The target is DsrE, a bacterial sulfur reduction protein, and the binder is a 63-residue minibinder.

Target sequence: MEKVTIILQKPPYGKTNAAEAIRHALGGVSDGLDVQLILVNGGVLLAKKGQNDTGRGLTNLEEALKEDCLEMAVGVYADKLSLREQRLELTDLVEGIKVANGIEIAELIKESKATIIF

Starting binder sequence: PRSFEDMTPDELRRAVNRWRAIGTFDDERQYELALAFIDGKATEADVALLPPFFRPIARNLLQ

Structure prediction before any mutation:
Amino acid sequence: MEKVTIILQKPPYGKTNAAEAIRHALGGVSDGLDVQLILVNGGVLLAKKGQNDTGRGLTNLEEALKEDCLEMAVGVYADKLSLREQRLELTDLVEGIKVANGIEIAELIKESKATIIF
Amino acid sequence: PRSFEDMTPDELRRAVNRWRAIGTFDDERQYELALAFIDGKATEADVALLPPFFRPIARNLLQ
């Protein structure tokens, strides 16, 4: 099974980047690829649990991350440095998300046949 | 880990609704077509009208 990495750098607020990242992850899964989603910088905000949806679609993205990515064995990794910069702790995250440091992220990317950045 | 092949029709409908809510379909017609595949009302000729991510799912449903 070929491995593909999707990197989300942009926060989910007011932008389509997170939805596009999830859509590409779904495409990889439906094509039989081994997909991993790596959240860096503002992208780690996608990993927050308990989003209060004020009509901005954050609750829908949280549910898609849980039900469509994590349930479908998409590896979801949050960058440790980015979590600290966003003042997020592991207990703030959707269950099943893994924390990875820069060395671990580099190894994940190195194992991939392709990397797509959003 | 689950695959799309393991989903029941009801689970797929719930998934299609989630995907619609995050904007993965181009328009209402694509969304309704995806539901028609789940309901067994679509044909192979309809596959090309679906977004690329759903086409493998649709082909599996035709079998």
């Amino acid at each position: 099974m070929e491995k593909v990495t999707i990197i989300l750098q942009k926060p989910p607020y007011g932008k389509t980047n997170a939805a596009e990242a999830i859509r590409h992850a779904l495409g990889g899964v439906s094509d039989g690829l081994d997909v991993q989603l790596i959240l860096v910088n503002g992208g780690v905000l996608l990993a927050k649990k308990g989003q209060n949806d004020t009509g901005r679609g954050l609750t829908n993205l949280e549910e898609a991350l849980k039900e469509d990515c994590l349930e479908m064995a998409v590896g979801v990794y949050a960058d440790k440095l980015s979590l600290r910069e966003q003042r997020l702790e592991l207990t703030d995250l959707v269950e099943g998300i893994k924390v990875a440091n820069g060395i671990e992220i580099a190894e994940l990317i190195k194992e991939s046949k392709a990397t797509i950045i959003f | 880990p689950r695959s799309f092949e393991d989903m029941t029709p009801d689970e797929l409908r719930r998934a299609v609704n989630r995907w619609r809510a995050i904007g993965t379909f181009d328009d209402e017609r694509q969304y309704e077509l995806a539901l028609a595949f789940i309901d067994g009302k679509a044909t192979e000729a309809d596959v090309a009208l679906l977004p690329p991510f759903f086409r493998p799912i649709a082909r599996n449903l035709l079998q």

The site on DsrE is mostly helical. One stretch supplies Ala19, Ile22, Arg23, Leu26, Gly27, Val29 and Ser30. Another, from Asn60 to Ala73, mixes nonpolar residues such as Leu61, Ala64 and Met72 with the acidic Glu63, Glu67, Asp68 and Glu71. The starting binder meets this surface with its N-terminal loop, its first helix, the loop that follows, and its fourth helix.

Nothing here was measured in a lab: the structures and all effects on binding are a model's predictions. Each round mutates the parent sequence, meaning the best binder so far, and is judged against it.

What does Thr8Ser do, at a binder loop position that has no steady contact with the target? Predicted affinity is essentially unchanged, and the parent sequence stays. Serine makes no lasting contact either, so the missing methyl group probably matters little.

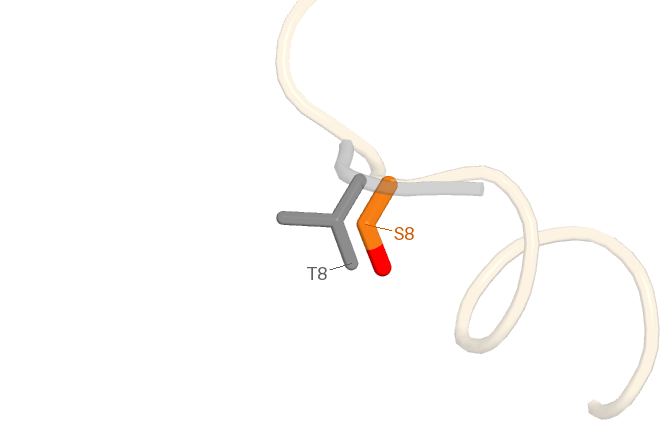
Thr8Ser, with the old side chain in gray and the new one in orange; target residues, blue in these close-ups, are too distant to be drawn here. Here and below, any dashes link polar atoms that lie close in one sampled model; some don't hold up in repeat predictions, and the text doesn't count them.

What happens when Trp19Leu is paired with Leu35Arg? Trp19, in the binder's first helix, rests against target Leu26 and Asp68 and hydrogen bonds to the latter, while Leu35, in the second helix, has no steady target contact. The pair is predicted to destabilize the complex and is dropped. The model cannot place this binder reliably. Leucine lacks tryptophan's broad ring and hydrogen bond donor, a plausible cause, but either mutation could be responsible.

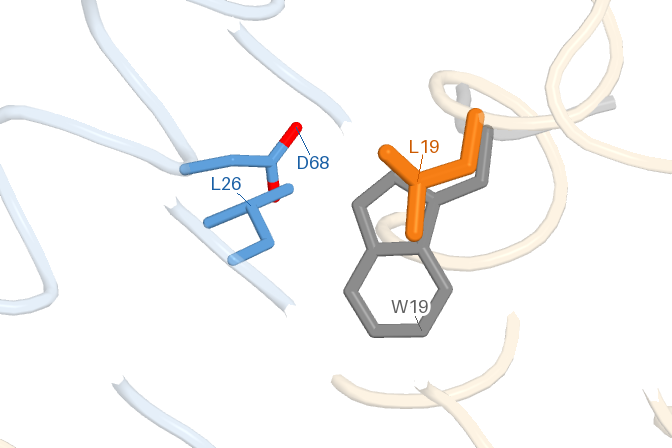
Trp19Leu beside target Leu26 and Asp68.

How do Thr24Leu and Ile57Met fare together? Thr24, in the loop after the binder's first helix, touches target Arg23, and Ile57, in the fourth helix, touches target Ser30. Predicted affinity is much higher, and this becomes the parent sequence. Leu24 lies against target Ala19 and Arg23 and makes a backbone hydrogen bond to Arg23, whereas Met57 only grazes Ser30. Leucine plausibly suits the nonpolar surface formed by alanine and the arginine stalk, though this round cannot divide the credit.

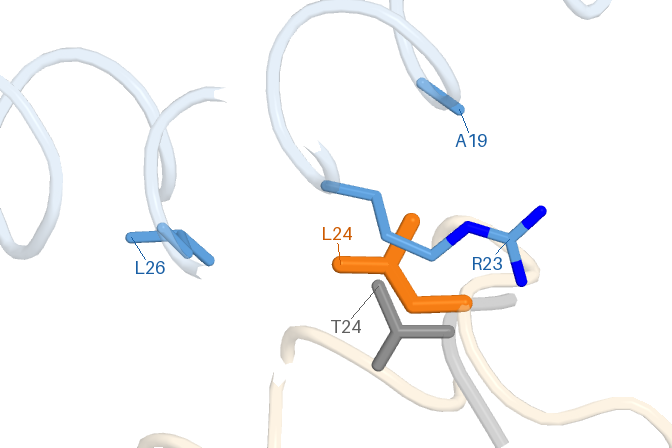
Thr24Leu with target Ala19, Arg23 and Leu26.

Does Pro1Met matter at the binder's N-terminus, where proline leans on target Ala73? It lowers predicted affinity, so proline stays. Methionine touches the same alanine, and the contacts do not explain the loss.

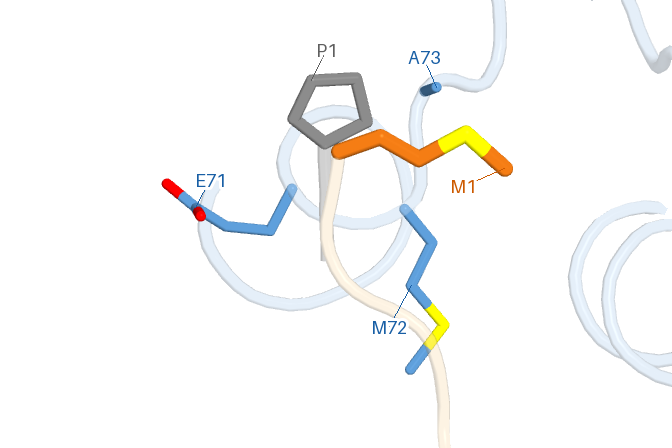
Pro1Met near target Glu71, Met72 and Ala73.

What about Phe53Gln, in the binder's fourth helix, where the ring now sits against target Arg23? The mutation is predicted to destabilize the complex greatly and is discarded. Glutamine still reaches Arg23 and also touches target Gly27. A polar amide is probably a poor substitute for an aromatic face lying along arginine, even when it has more neighbors.

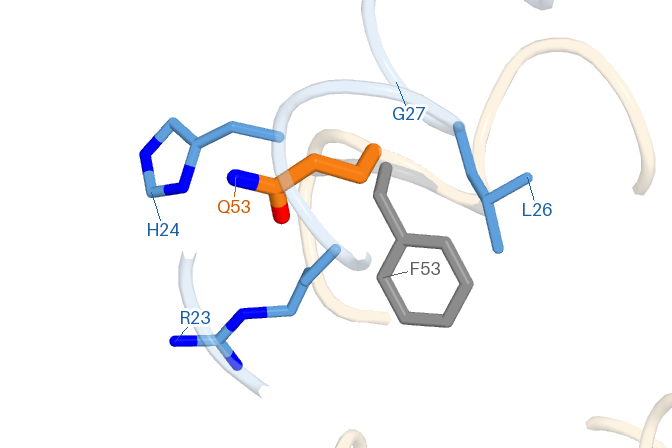
Phe53Gln among target Arg23, His24, Leu26 and Gly27.

What does Trp19Val do on its own, replacing the binder ring that contacts target Leu26 and hydrogen bonds to Asp68? Predicted affinity falls sharply, and tryptophan is retained. No dependable binding arrangement emerges. Like leucine, valine is smaller and has no side-chain donor for the aspartate, which suggests that tryptophan's bulk, its hydrogen bond or both are needed.

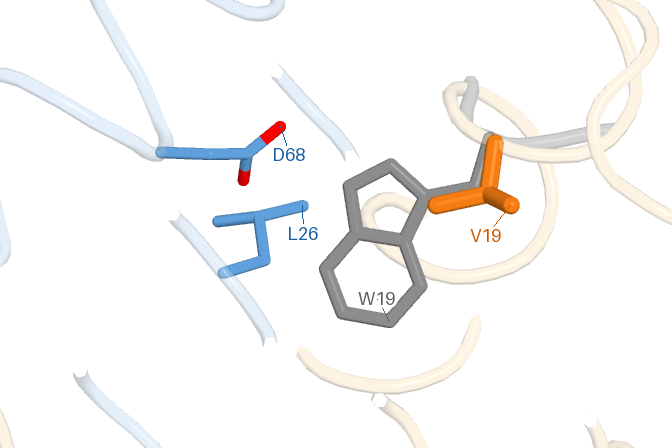
Trp19Val laid onto the earlier design's pose, with target Leu26 and Asp68.

How does the first helix respond to Ile22Met? The binder's Ile22 touches Asn60, Leu61 and the identically numbered Ile22 of the target. Predicted affinity holds about level, and the parent sequence is kept. Methionine retains target Ile22 and Leu61 and trades Asn60 for Ala19 and Ala64. Other contacts shift too: binder Arg18 gains target Ala64, for example, while binder Ala21 loses target Asn60. This largely nonpolar patch seems to accept either hydrophobic side chain.

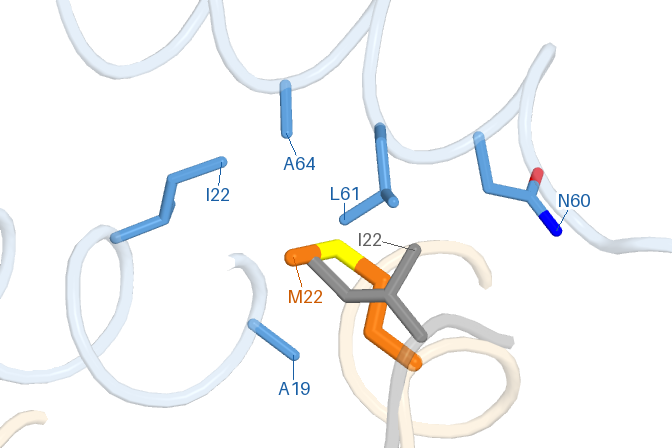
Binder Ile22Met with target Ala19, Ile22, Asn60, Leu61 and Ala64.

What comes of combining Ala21Asn and Phe53Asn? Ala21, in the binder's first helix, contacts target Asn60, and Phe53 contacts target Arg23. Together the mutations are predicted to destabilize the complex severely, and neither is kept. The binder's position becomes uncertain. Losing the aromatic ring would fit the glutamine result, but Ala21Asn may contribute as well.

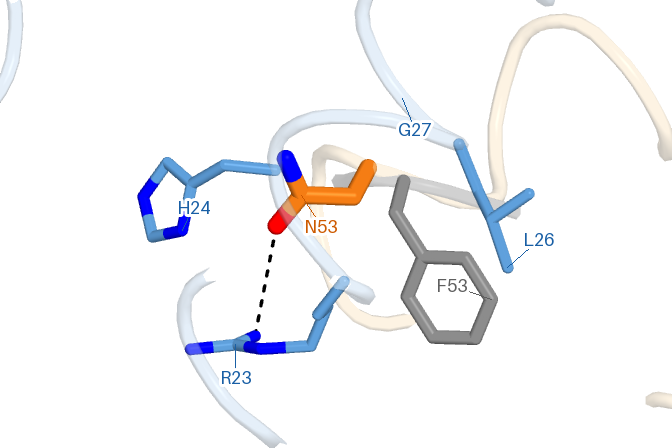
Phe53Asn with target Arg23, His24, Leu26 and Gly27.

And Phe53Tyr, which adds a hydroxyl to the binder ring lying on target Arg23? Predicted affinity is far lower, so phenylalanine remains. With no trustworthy model of the complex, the new contacts are unknown. An aromatic ring alone is apparently insufficient. Glutamine, asparagine and tyrosine all bring polar groups, which this position may be unable to accommodate.

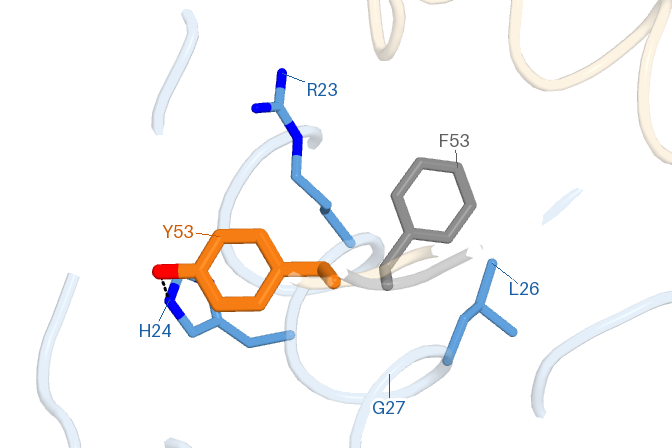
Phe53Tyr alongside target Arg23, His24, Leu26 and Gly27.

What is the effect of Met7Leu, where the binder's N-terminal loop meets target Met72? It is predicted to stabilize the complex and joins the parent sequence. Leucine keeps the Met72 contact. Nearby, binder Arg2 now settles against target Glu71 and Met72, and binder Phe4 exchanges target Ser30 for Leu26. The branched, less flexible side chain may help seat the whole loop.

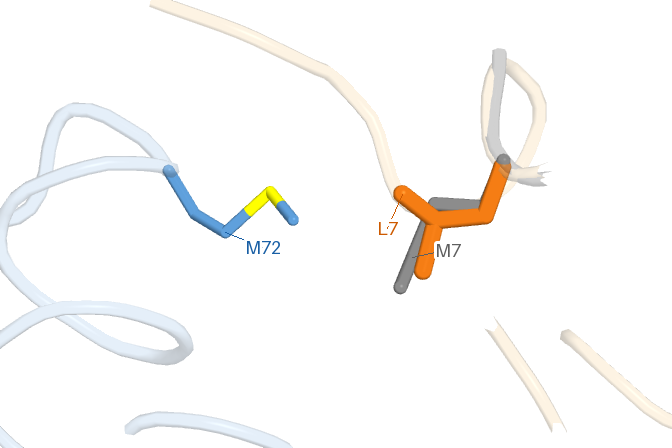
Met7Leu next to target Met72.

How does Arg2His play out in the same loop? Binder Arg2 lies against target Glu71 and Met72 and shares a backbone-to-backbone hydrogen bond with Glu71. The variant has lower predicted affinity and is set aside. Histidine only brushes those two residues, and the hydrogen bond is gone. Its short, rigid side chain probably cannot follow the surface as arginine does.

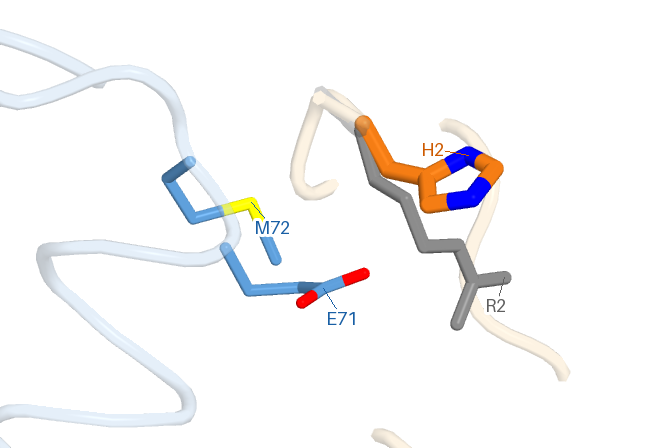
Arg2His with target Glu71 and Met72.

Does Val47Ile change anything from the binder's third helix, where valine makes no steady target contact? The predicted stability of the complex is about the same, and valine stays. Isoleucine also sits clear of the interface, which likely explains the indifference.

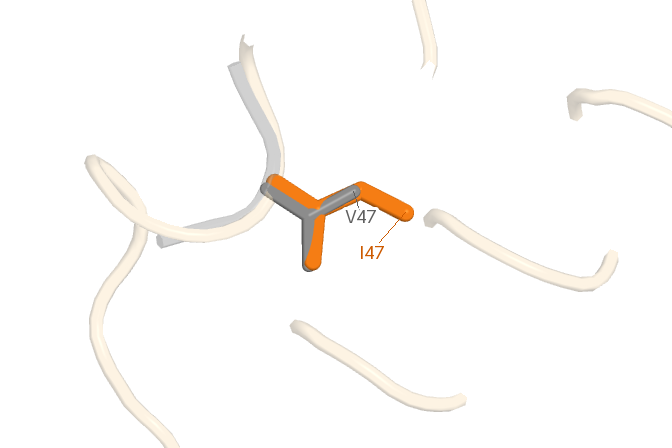
Val47Ile, with no target residue near enough to draw.

What does Pro1Met do now that the binder carries Leu7, with proline still on target Ala73? Once again it is predicted to destabilize the complex, and it is not adopted. Methionine keeps the Ala73 contact, leaving no visible reason for the drop.

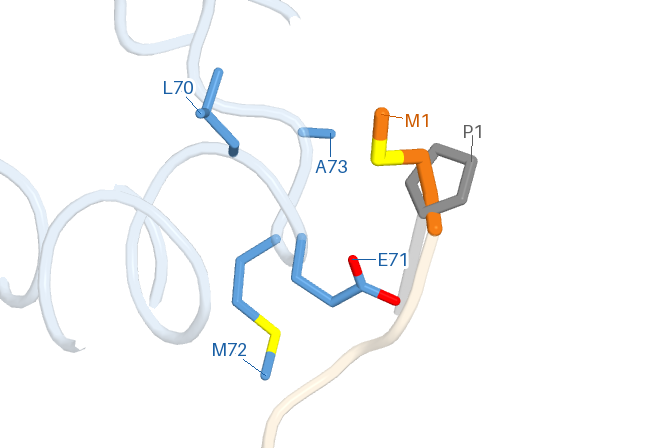
Pro1Met beside target Leu70, Glu71, Met72 and Ala73.

What if Leu7Met is combined with Arg14Ala? Binder Leu7 touches target Met72, while Arg14, in the first helix, has no steady partner on the target. Predicted affinity drops steeply, and the parent sequence stands. Met7 scarcely reaches Met72, and Ala14 makes no lasting contact. Binder Arg2 loses its packing against target Glu71 and Met72, and binder Phe4 returns from target Leu26 to Ser30. This undoes the rearrangement seen with leucine, although removing Arg14 may add to the cost.

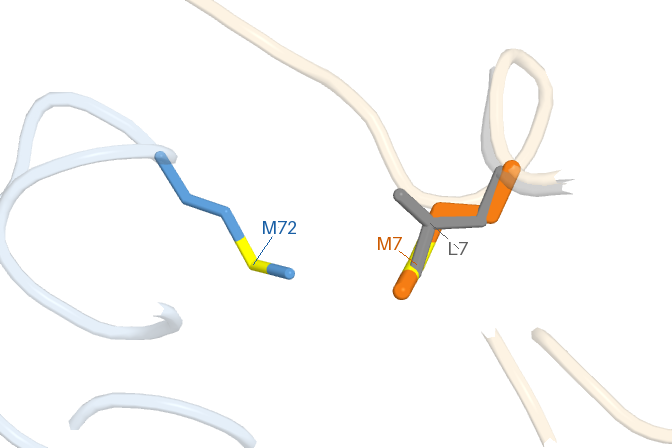
Leu7Met with target Met72.

What follows from Leu24Gly, which removes the binder side chain resting on target Ala19 and Arg23? The complex is predicted to be much less stable, so leucine is kept. Glycine hardly touches Arg23. Farther away, binder Arg18 loses target Ala64, and binder Phe53 loses a backbone hydrogen bond to target Ser30. Leucine probably anchors this loop, and glycine's flexibility may loosen it further.

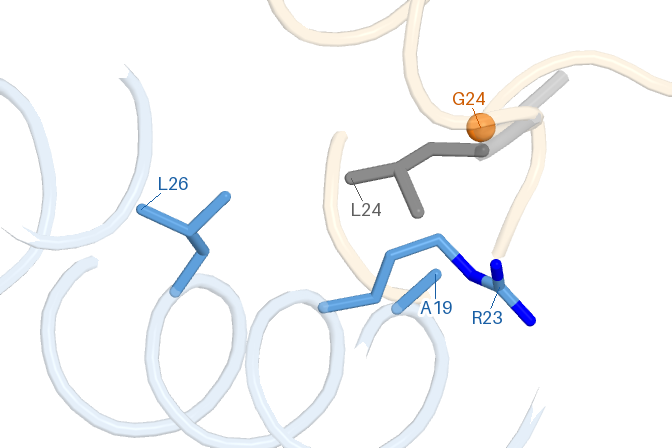
Leu24Gly near target Ala19, Arg23 and Leu26.

How does Ala15Leu fare in the binder's first helix, where alanine just skims target Asp68? Predicted affinity is much lower, and the mutation is rejected. Leucine makes only glancing contact with target Asp68 and Met72, and binder Arg2 no longer packs against target Glu71. The added bulk may crowd the area around Asp68, a charged partner for binder Arg18 and Trp19.

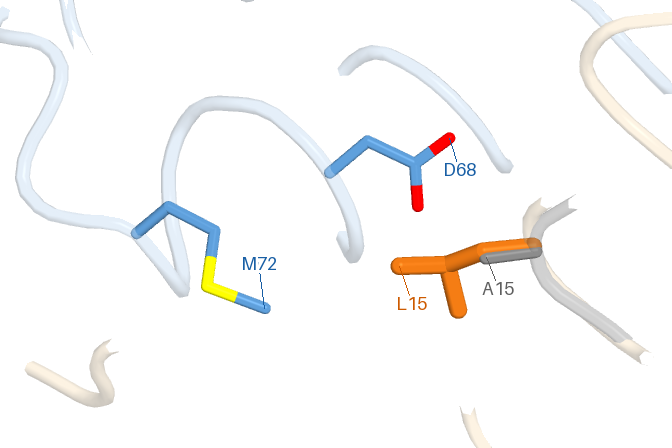
Ala15Leu with target Asp68 and Met72.

What about Pro1Tyr, putting an aromatic residue where the binder's proline meets target Ala73? The mutation is predicted to stabilize the complex and is carried into the parent sequence. Tyrosine touches Ala73, just as proline and methionine do, so the contacts do not account for their order. A ring may suit this spot better than a flexible chain, but that is a guess.

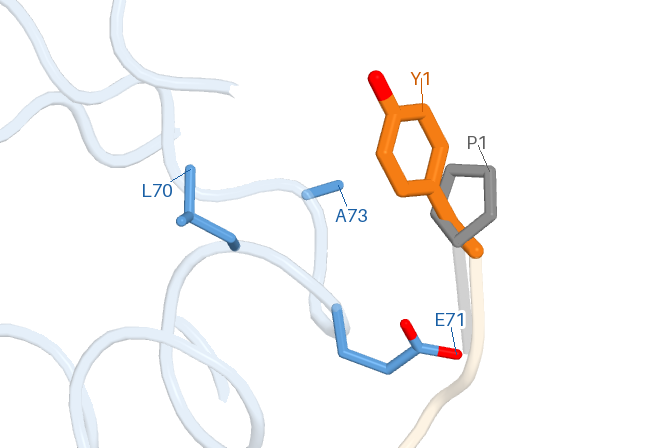
Pro1Tyr beside target Leu70, Glu71 and Ala73.

Does Pro56Ala make a difference where the binder's fourth helix lies on target Ser30? Predicted affinity barely moves, and proline stays. Alanine keeps the Ser30 contact, suggesting that either compact side chain will serve.

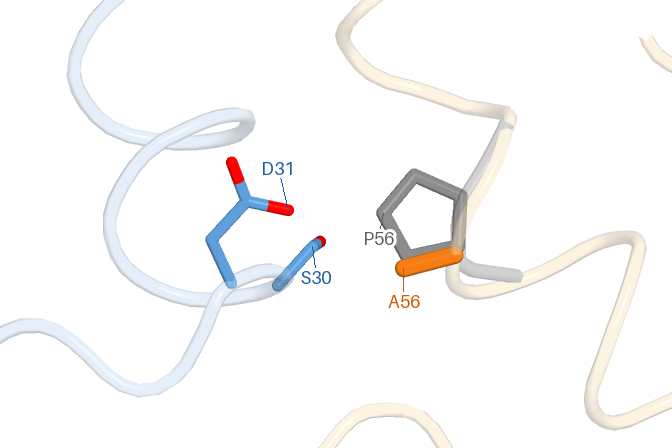
Pro56Ala with target Ser30 and Asp31.

What happens with Arg2Lys, which preserves the charge of the binder residue lying on target Glu71 and Met72? Predicted affinity is lower, and arginine is retained. Lysine keeps the backbone hydrogen bond to Glu71 and the Met72 contact, but loses the packing against Glu71. Taken with the histidine result, this suggests that arginine's reach and broad guanidinium group matter beyond positive charge.

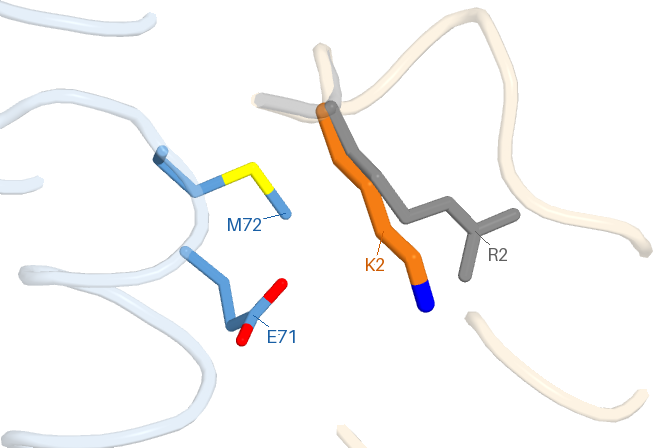
Arg2Lys near target Glu71 and Met72.

The best design overall carries Pro1Tyr, Met7Leu, Thr24Leu and Ile57Met. Its interface is modelled with confidence, and its predicted affinity is far higher than that of the starting binder.

Final binder sequence: YRSFEDLTPDELRRAVNRWRAIGLFDDERQYELALAFIDGKATEADVALLPPFFRPMARNLLQ

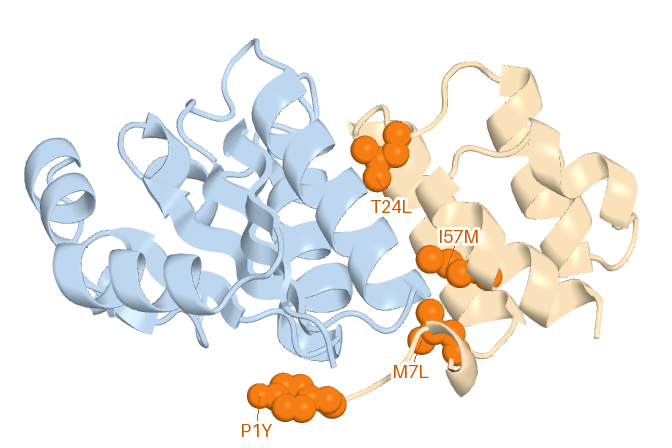
The whole final complex, with the target in pale blue, the binder in pale orange and the side chains that differ from the start as orange spheres.

Against this face of DsrE, the predictions favor nonpolar packing around a few specific polar contacts. In the binder's first helix, they favor tryptophan at position 19, covering target Leu26 and hydrogen bonding to Asp68. Binder Arg18 forms a salt bridge with the same aspartate, though it was never varied. Around target Arg23, they favor leucine at binder position 24 and phenylalanine at 53. Binder position 22 accepts isoleucine or methionine, and 56 accepts proline or alanine.

Along target Glu71 to Ala73, the preferred binder loop has tyrosine at position 1, arginine at 2 and leucine at 7, with the unvaried Phe4 lying against target Leu26, Val29, Asp68 and Met72. The predictions argue against shrinking the binder's side chains at 19 or 24, adding polar groups at 53, placing a bulky leucine at 15, using methionine at 1, or exchanging Arg2 for histidine or lysine. Conservative changes away from the interface, as at positions 8 and 47, bring no predicted gain.